Biochemist: The target is a WXG100 family type VII secretion target from Arachnia.

Target sequence: MSSNSYSAGAGAILAGADASATARNEVQSSISAVDSSAQAVRGGWESPASRAMLETVARWRESAEGVNNELNNFEANLRSTQTDYNAAEDEHQSTFQSISSRMG

Starting binder: DEEEEEEEEEKEKALKALIKALKKEIKAQKKLWKASEKLKAKTEKVKEELEEEGDDEEAVEKLEEAKEGADKSYETIKEIREVMVKVLKELQ

Structural biologist: All structures and outcomes here are computed predictions, not measurements.

Biochemist: What does L32D/E61A/K67F do to the complex?

Structural biologist: It weakens predicted binding, leaving no reliable pose. Binder L32 originally covers target W60, S63, A64 and V67, while the other positions make no steady contact. A charge on that patch may be costly, but the edits aren't separated.

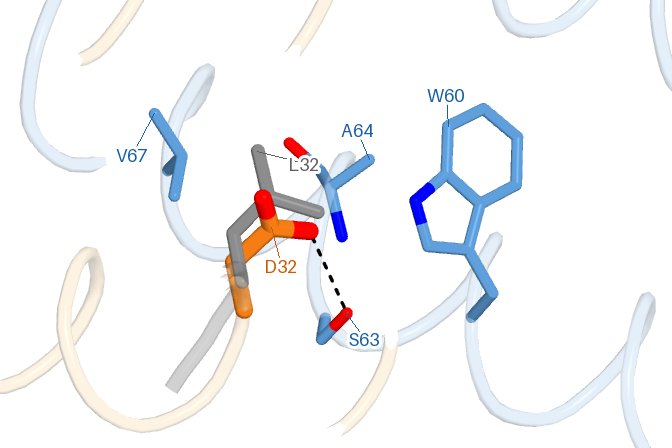
L32D beside target W60, S63, A64 and V67, with the old side chain gray, the new orange and target residues blue. These views use one predicted model apiece and draw its polar contacts as dashes; only those that persist from model to model count as bonds in the text.

Biochemist: Assume L32K/E90Q. Is binding predicted to drop?

Structural biologist: Yes, and the placement becomes uncertain. The same patch may dislike a positive charge too, though binder E90, beside target A12, also changes.

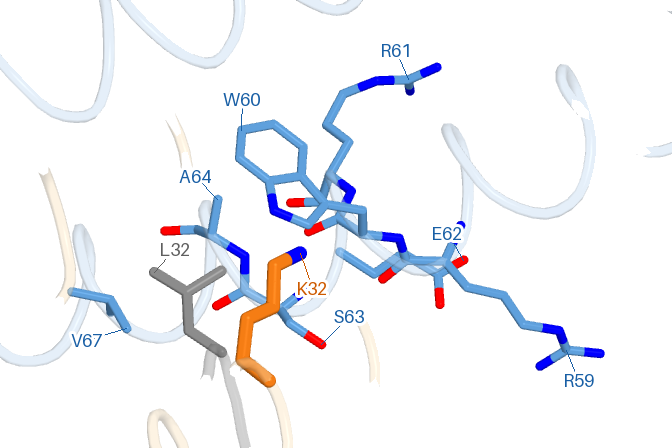
L32K overlaid on the earlier pose, near target W60, S63 and V67.

Biochemist: Does M84V/V87T bind more tightly or loosely?

Structural biologist: More loosely, as modelled, with no dependable docking. Binder M84 rests on target F74, and V87 grazes A12, G16 and L78. Shortening one and making the other polar plausibly erodes hydrophobic contact.

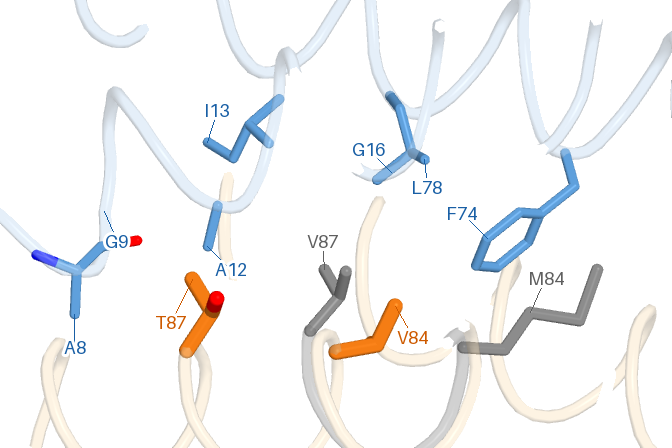
M84V/V87T overlaid on the earlier pose, near target A12, G16, F74 and L78.

Biochemist: Does L18A/S73P bind better?

Structural biologist: No, predicted binding is worse and the pose unresolved. Alanine would lose much of binder L18's contact with target F74, N77 and L78, and proline could distort the binder's second helix.

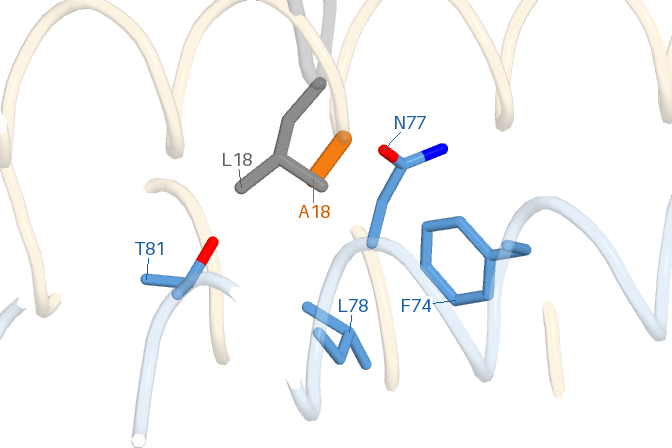
L18A near target F74, N77 and L78.

Biochemist: What does S73H do alone?

Structural biologist: It weakens the predicted complex, which no longer settles convincingly. Binder S73 just brushes target S30 and W60, so histidine may be too bulky there.

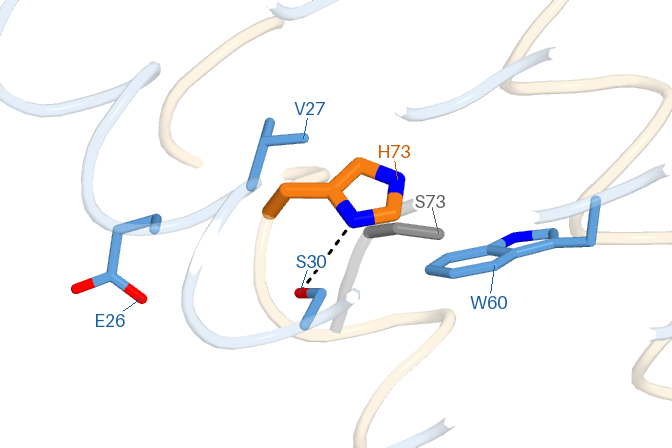
S73H near target S30 and W60.

Biochemist: With E10G/L32A, should binding drop?

Structural biologist: Yes, it's predicted to, without a trustworthy pose. Alanine covers less of the target's W60 patch, and glycine may loosen the binder's first helix where E10 skims target D84.

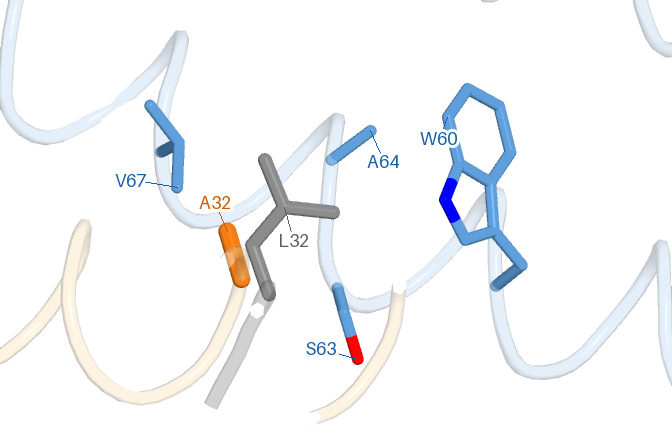
L32A overlaid on the earlier pose, near target W60, A64 and V67.

Biochemist: Is L39D/I80R/L91Q tighter or looser?

Structural biologist: Looser in the prediction, with uncertain docking. Binder L39 meets target T56, V57 and W60; I80 meets A19, S20, A23 and L71; L91 meets I13 and Y85. Polar replacements probably suit these largely nonpolar surfaces poorly.

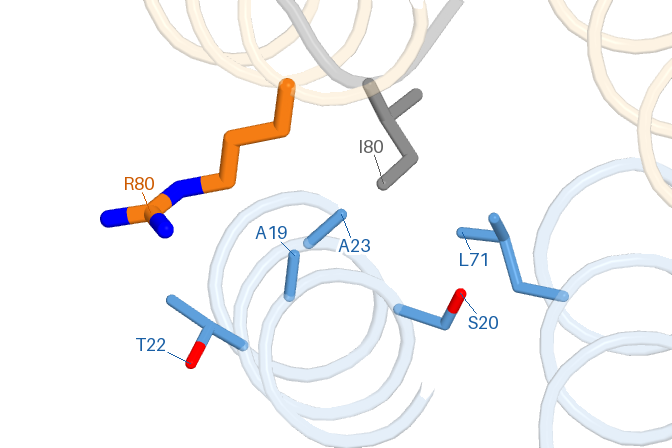
I80R overlaid on the earlier pose, near target A19, A23 and L71.

Biochemist: Does T43I improve binding?

Structural biologist: Yes, predicted binding rises greatly. Threonine in the binder's first helix hardly reaches target M53, whereas isoleucine packs against it, probably burying more nonpolar surface. This mutant becomes the current lead.

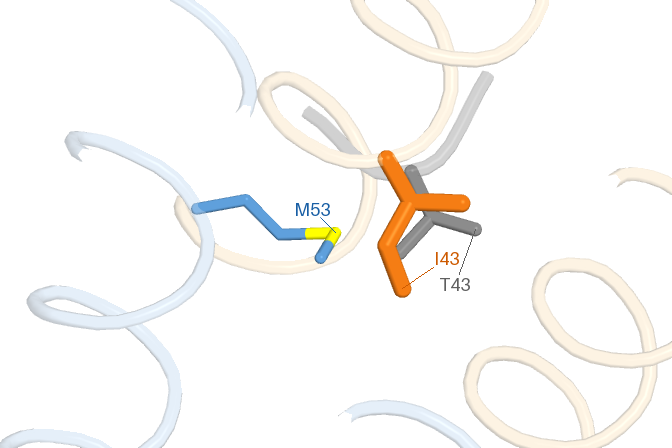
T43I beside target M53.

Biochemist: What does adding Q29F do?

Structural biologist: It weakens predicted binding. Like glutamine, the ring only grazes target V67, and elsewhere binder E7 loses target A88. The contacts offer no clear explanation.

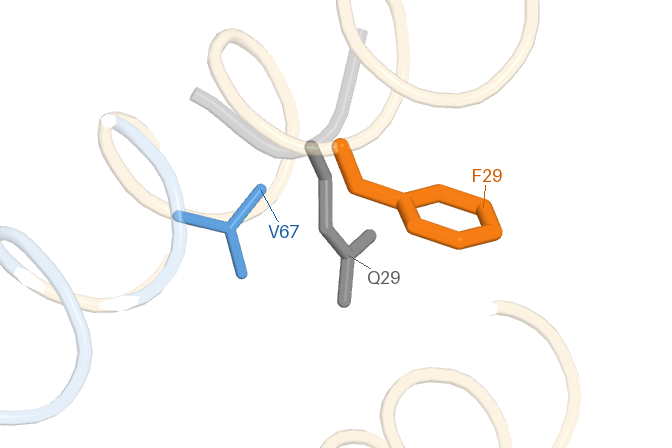
Q29F beside target V67.

Biochemist: Suppose A66F instead. Does binding fall?

Structural biologist: Yes, sharply in the prediction, and no credible pose remains. Binder A66 lightly touches target V34 and S37, in a gap probably too narrow for a ring.

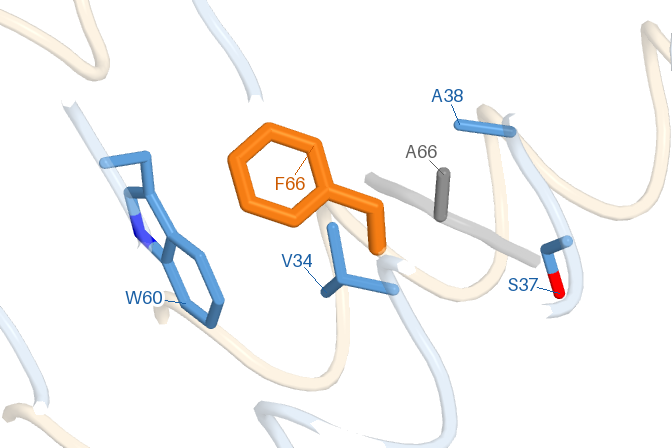
A66F overlaid on the earlier pose, near target V34 and S37.

Biochemist: Is A17V/E25R/L63V tighter or looser than the current lead?

Structural biologist: Much looser, as computed. Binder R25 hydrogen-bonds to target E70's backbone and reaches F74, but gives up L71. Binder V63 keeps target V41 yet loses M53, and position 17 loses its light touch on target N77. Lost hydrophobic packing may outweigh the gains.

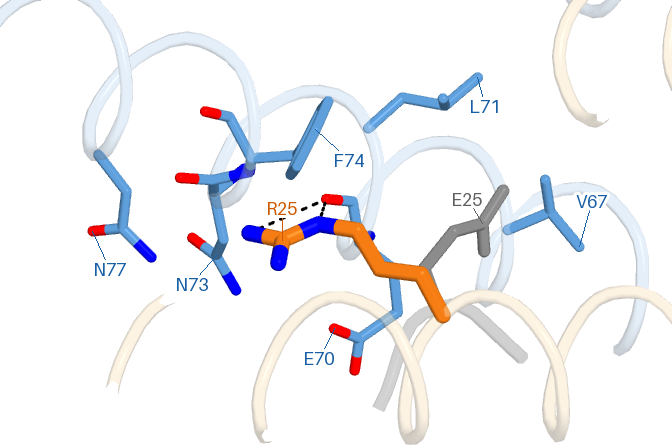
E25R near target E70, L71 and F74.

Biochemist: Does L32N/A35I bind better?

Structural biologist: Yes, predicted binding rises, making this the current lead. Binder N32 gives up target W60 and A64 but hydrogen-bonds to S63, while I35 covers W60 and adds R59. Binder E49 also gains a hydrogen bond to target W45. Isoleucine may take over the leucine's covering role, allowing a neutral polar neighbour, though neither edit appears alone.

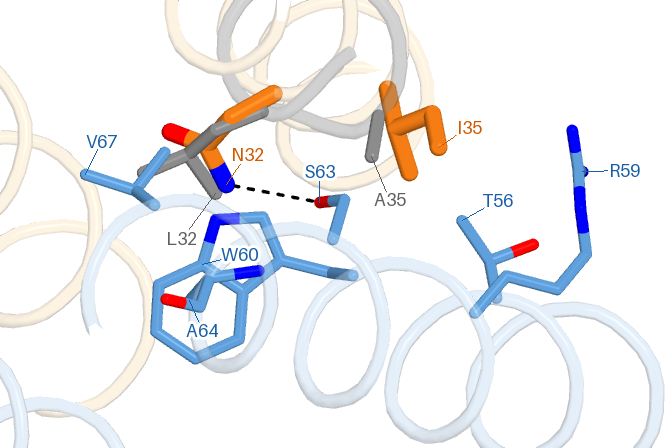
L32N/A35I near target R59, W60 and S63.

Biochemist: What does A14K/K42L/A70V do?

Structural biologist: It strengthens the predicted complex and becomes the current lead. Binder K14 keeps target T81, adding a hydrogen bond to S80 and a salt bridge with D84. L42 offers target A52, M53 and T56 an uncharged partner in place of lysine, and V70 adds target V34 to its W60 contact. Any of these could contribute.

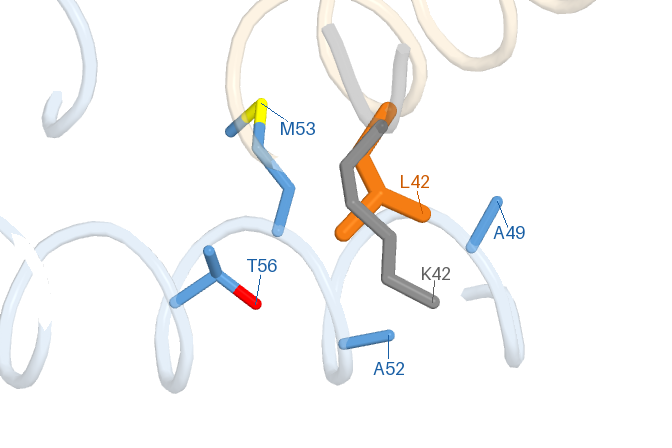
K42L near target A52, M53 and T56.

Biochemist: Assume K14Y/L39K/L63I. Is a drop predicted?

Structural biologist: Yes, a large one, with no convincing placement. Tyrosine cannot form the salt bridge to target D84, lysine brings charge toward target V57 and W60, and isoleucine reshapes the contact with target V41 and M53. Their shares are unclear.

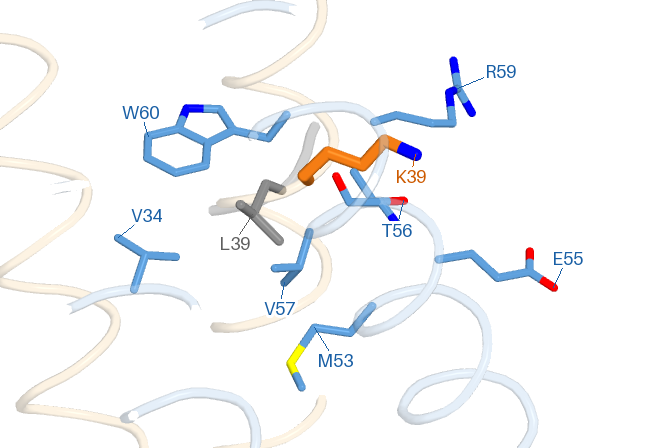
L39K overlaid on the earlier pose, near target T56, V57 and W60.

Biochemist: Is E25A/L50V tighter or looser?

Structural biologist: Neither; predicted binding is about level, so the current lead stays. Binder A25 scarcely touches target E70, V50 retains target W45, and binder D56 replaces E49 in hydrogen-bonding to that tryptophan. Both edited positions seem to tolerate trimming.

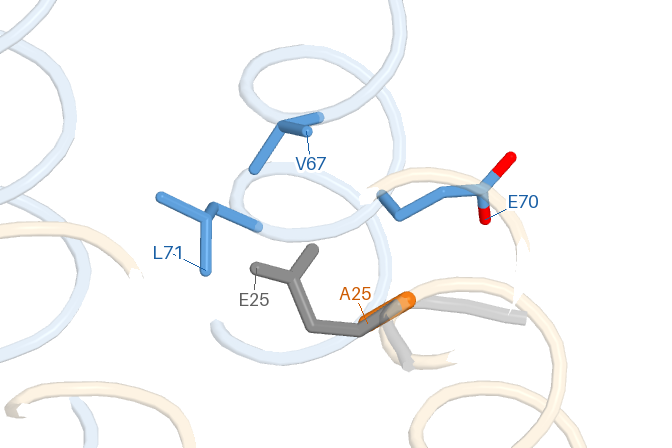
E25A near target V67, E70 and L71.

Biochemist: Does L39M/K45W/M84L help?

Structural biologist: No, predicted binding falls. Each position keeps its target partners: T56, V57 and W60 for 39, A49 for 45, and F74 for 84. Binder E49 loses its hydrogen bond to target W45, but the contacts don't establish the cause.

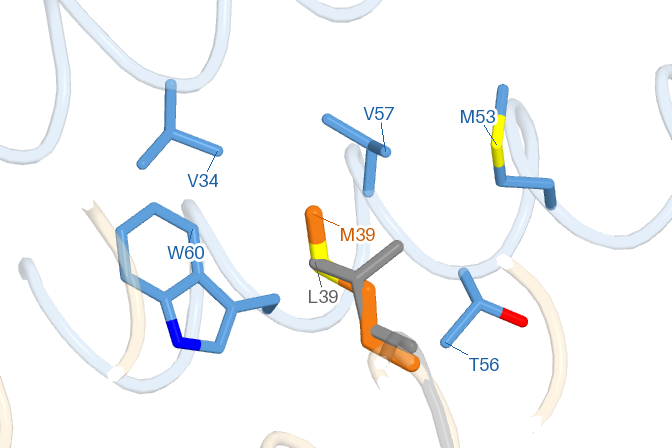
L39M near target T56, V57 and W60.

Biochemist: What does E3R/E7N/L39W do?

Structural biologist: It weakens predicted binding. Binder R3 and N7 only skim target E91 and A88. W39 gains target V34, A38 and M53, including a hydrogen bond to M53's backbone, but loses W60. Binder I43 also loses target M53, so the bulky ring may displace useful packing.

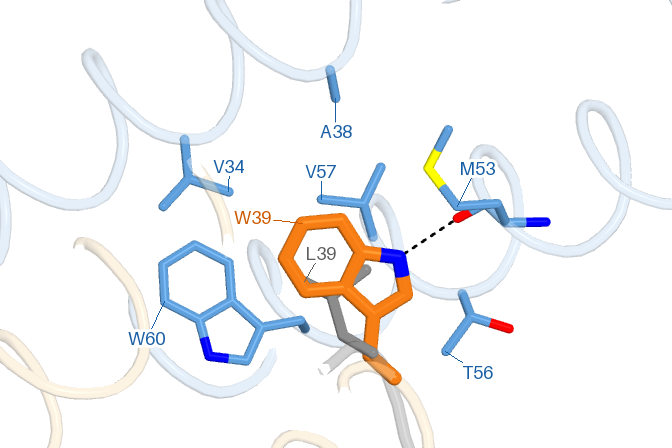
L39W near target V34, A38, M53 and W60.

Biochemist: With A21S, does binding drop?

Structural biologist: No, it's predicted to stay about level, and the edit isn't kept. Serine rests on target F74 as alanine does, so small size may suffice here.

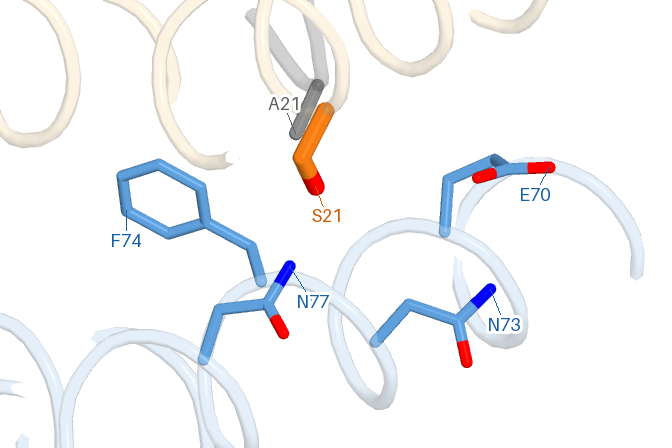
A21S beside target F74.

Biochemist: Which design is best overall?

Structural biologist: The one carrying A14K/L32N/A35I/K42L/T43I/A70V, with a confidently modelled interface and predicted binding far above the start.

Final binder: DEEEEEEEEEKEKKLKALIKALKKEIKAQKKNWKISEKLKALIEKVKEELEEEGDDEEAVEKLEEAKEGVDKSYETIKEIREVMVKVLKELQ

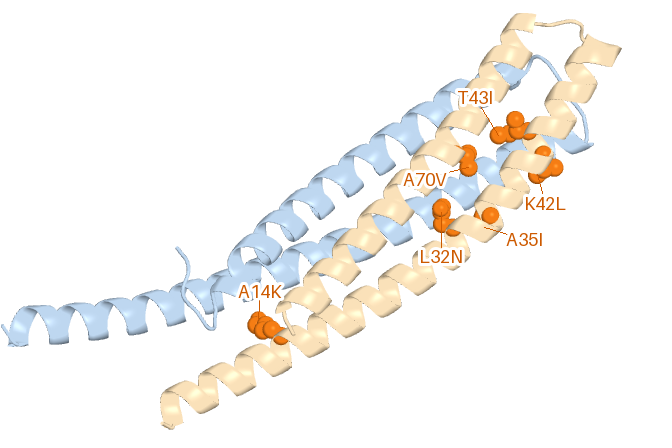
The final complex, target pale blue and binder pale orange, with changed side chains as orange spheres.

Biochemist: What does this target want from a binder?

Structural biologist: The predictions favor medium-sized hydrophobic side chains along both binder helices. Around target M53, that means binder I43, the clearest single gain, alongside L42 and L63. Around target W60, it means I35, L39 and V70. Further along, binder L18 and M84 cover target F74, I80 meets L71, and L91 meets I13.

Polar groups are favored where they find partners: binder K14 with target S80 and D84, and binder N32, accompanied by I35, with target S63.

The predictions favor keeping binder positions 66 and 73 small and avoiding phenylalanine at 29. Less certainly, because those edits come in combinations, they disfavor charge at 32, 39 or 80, replacing L39 even with another hydrophobic residue, and shortening L18, L63 or M84.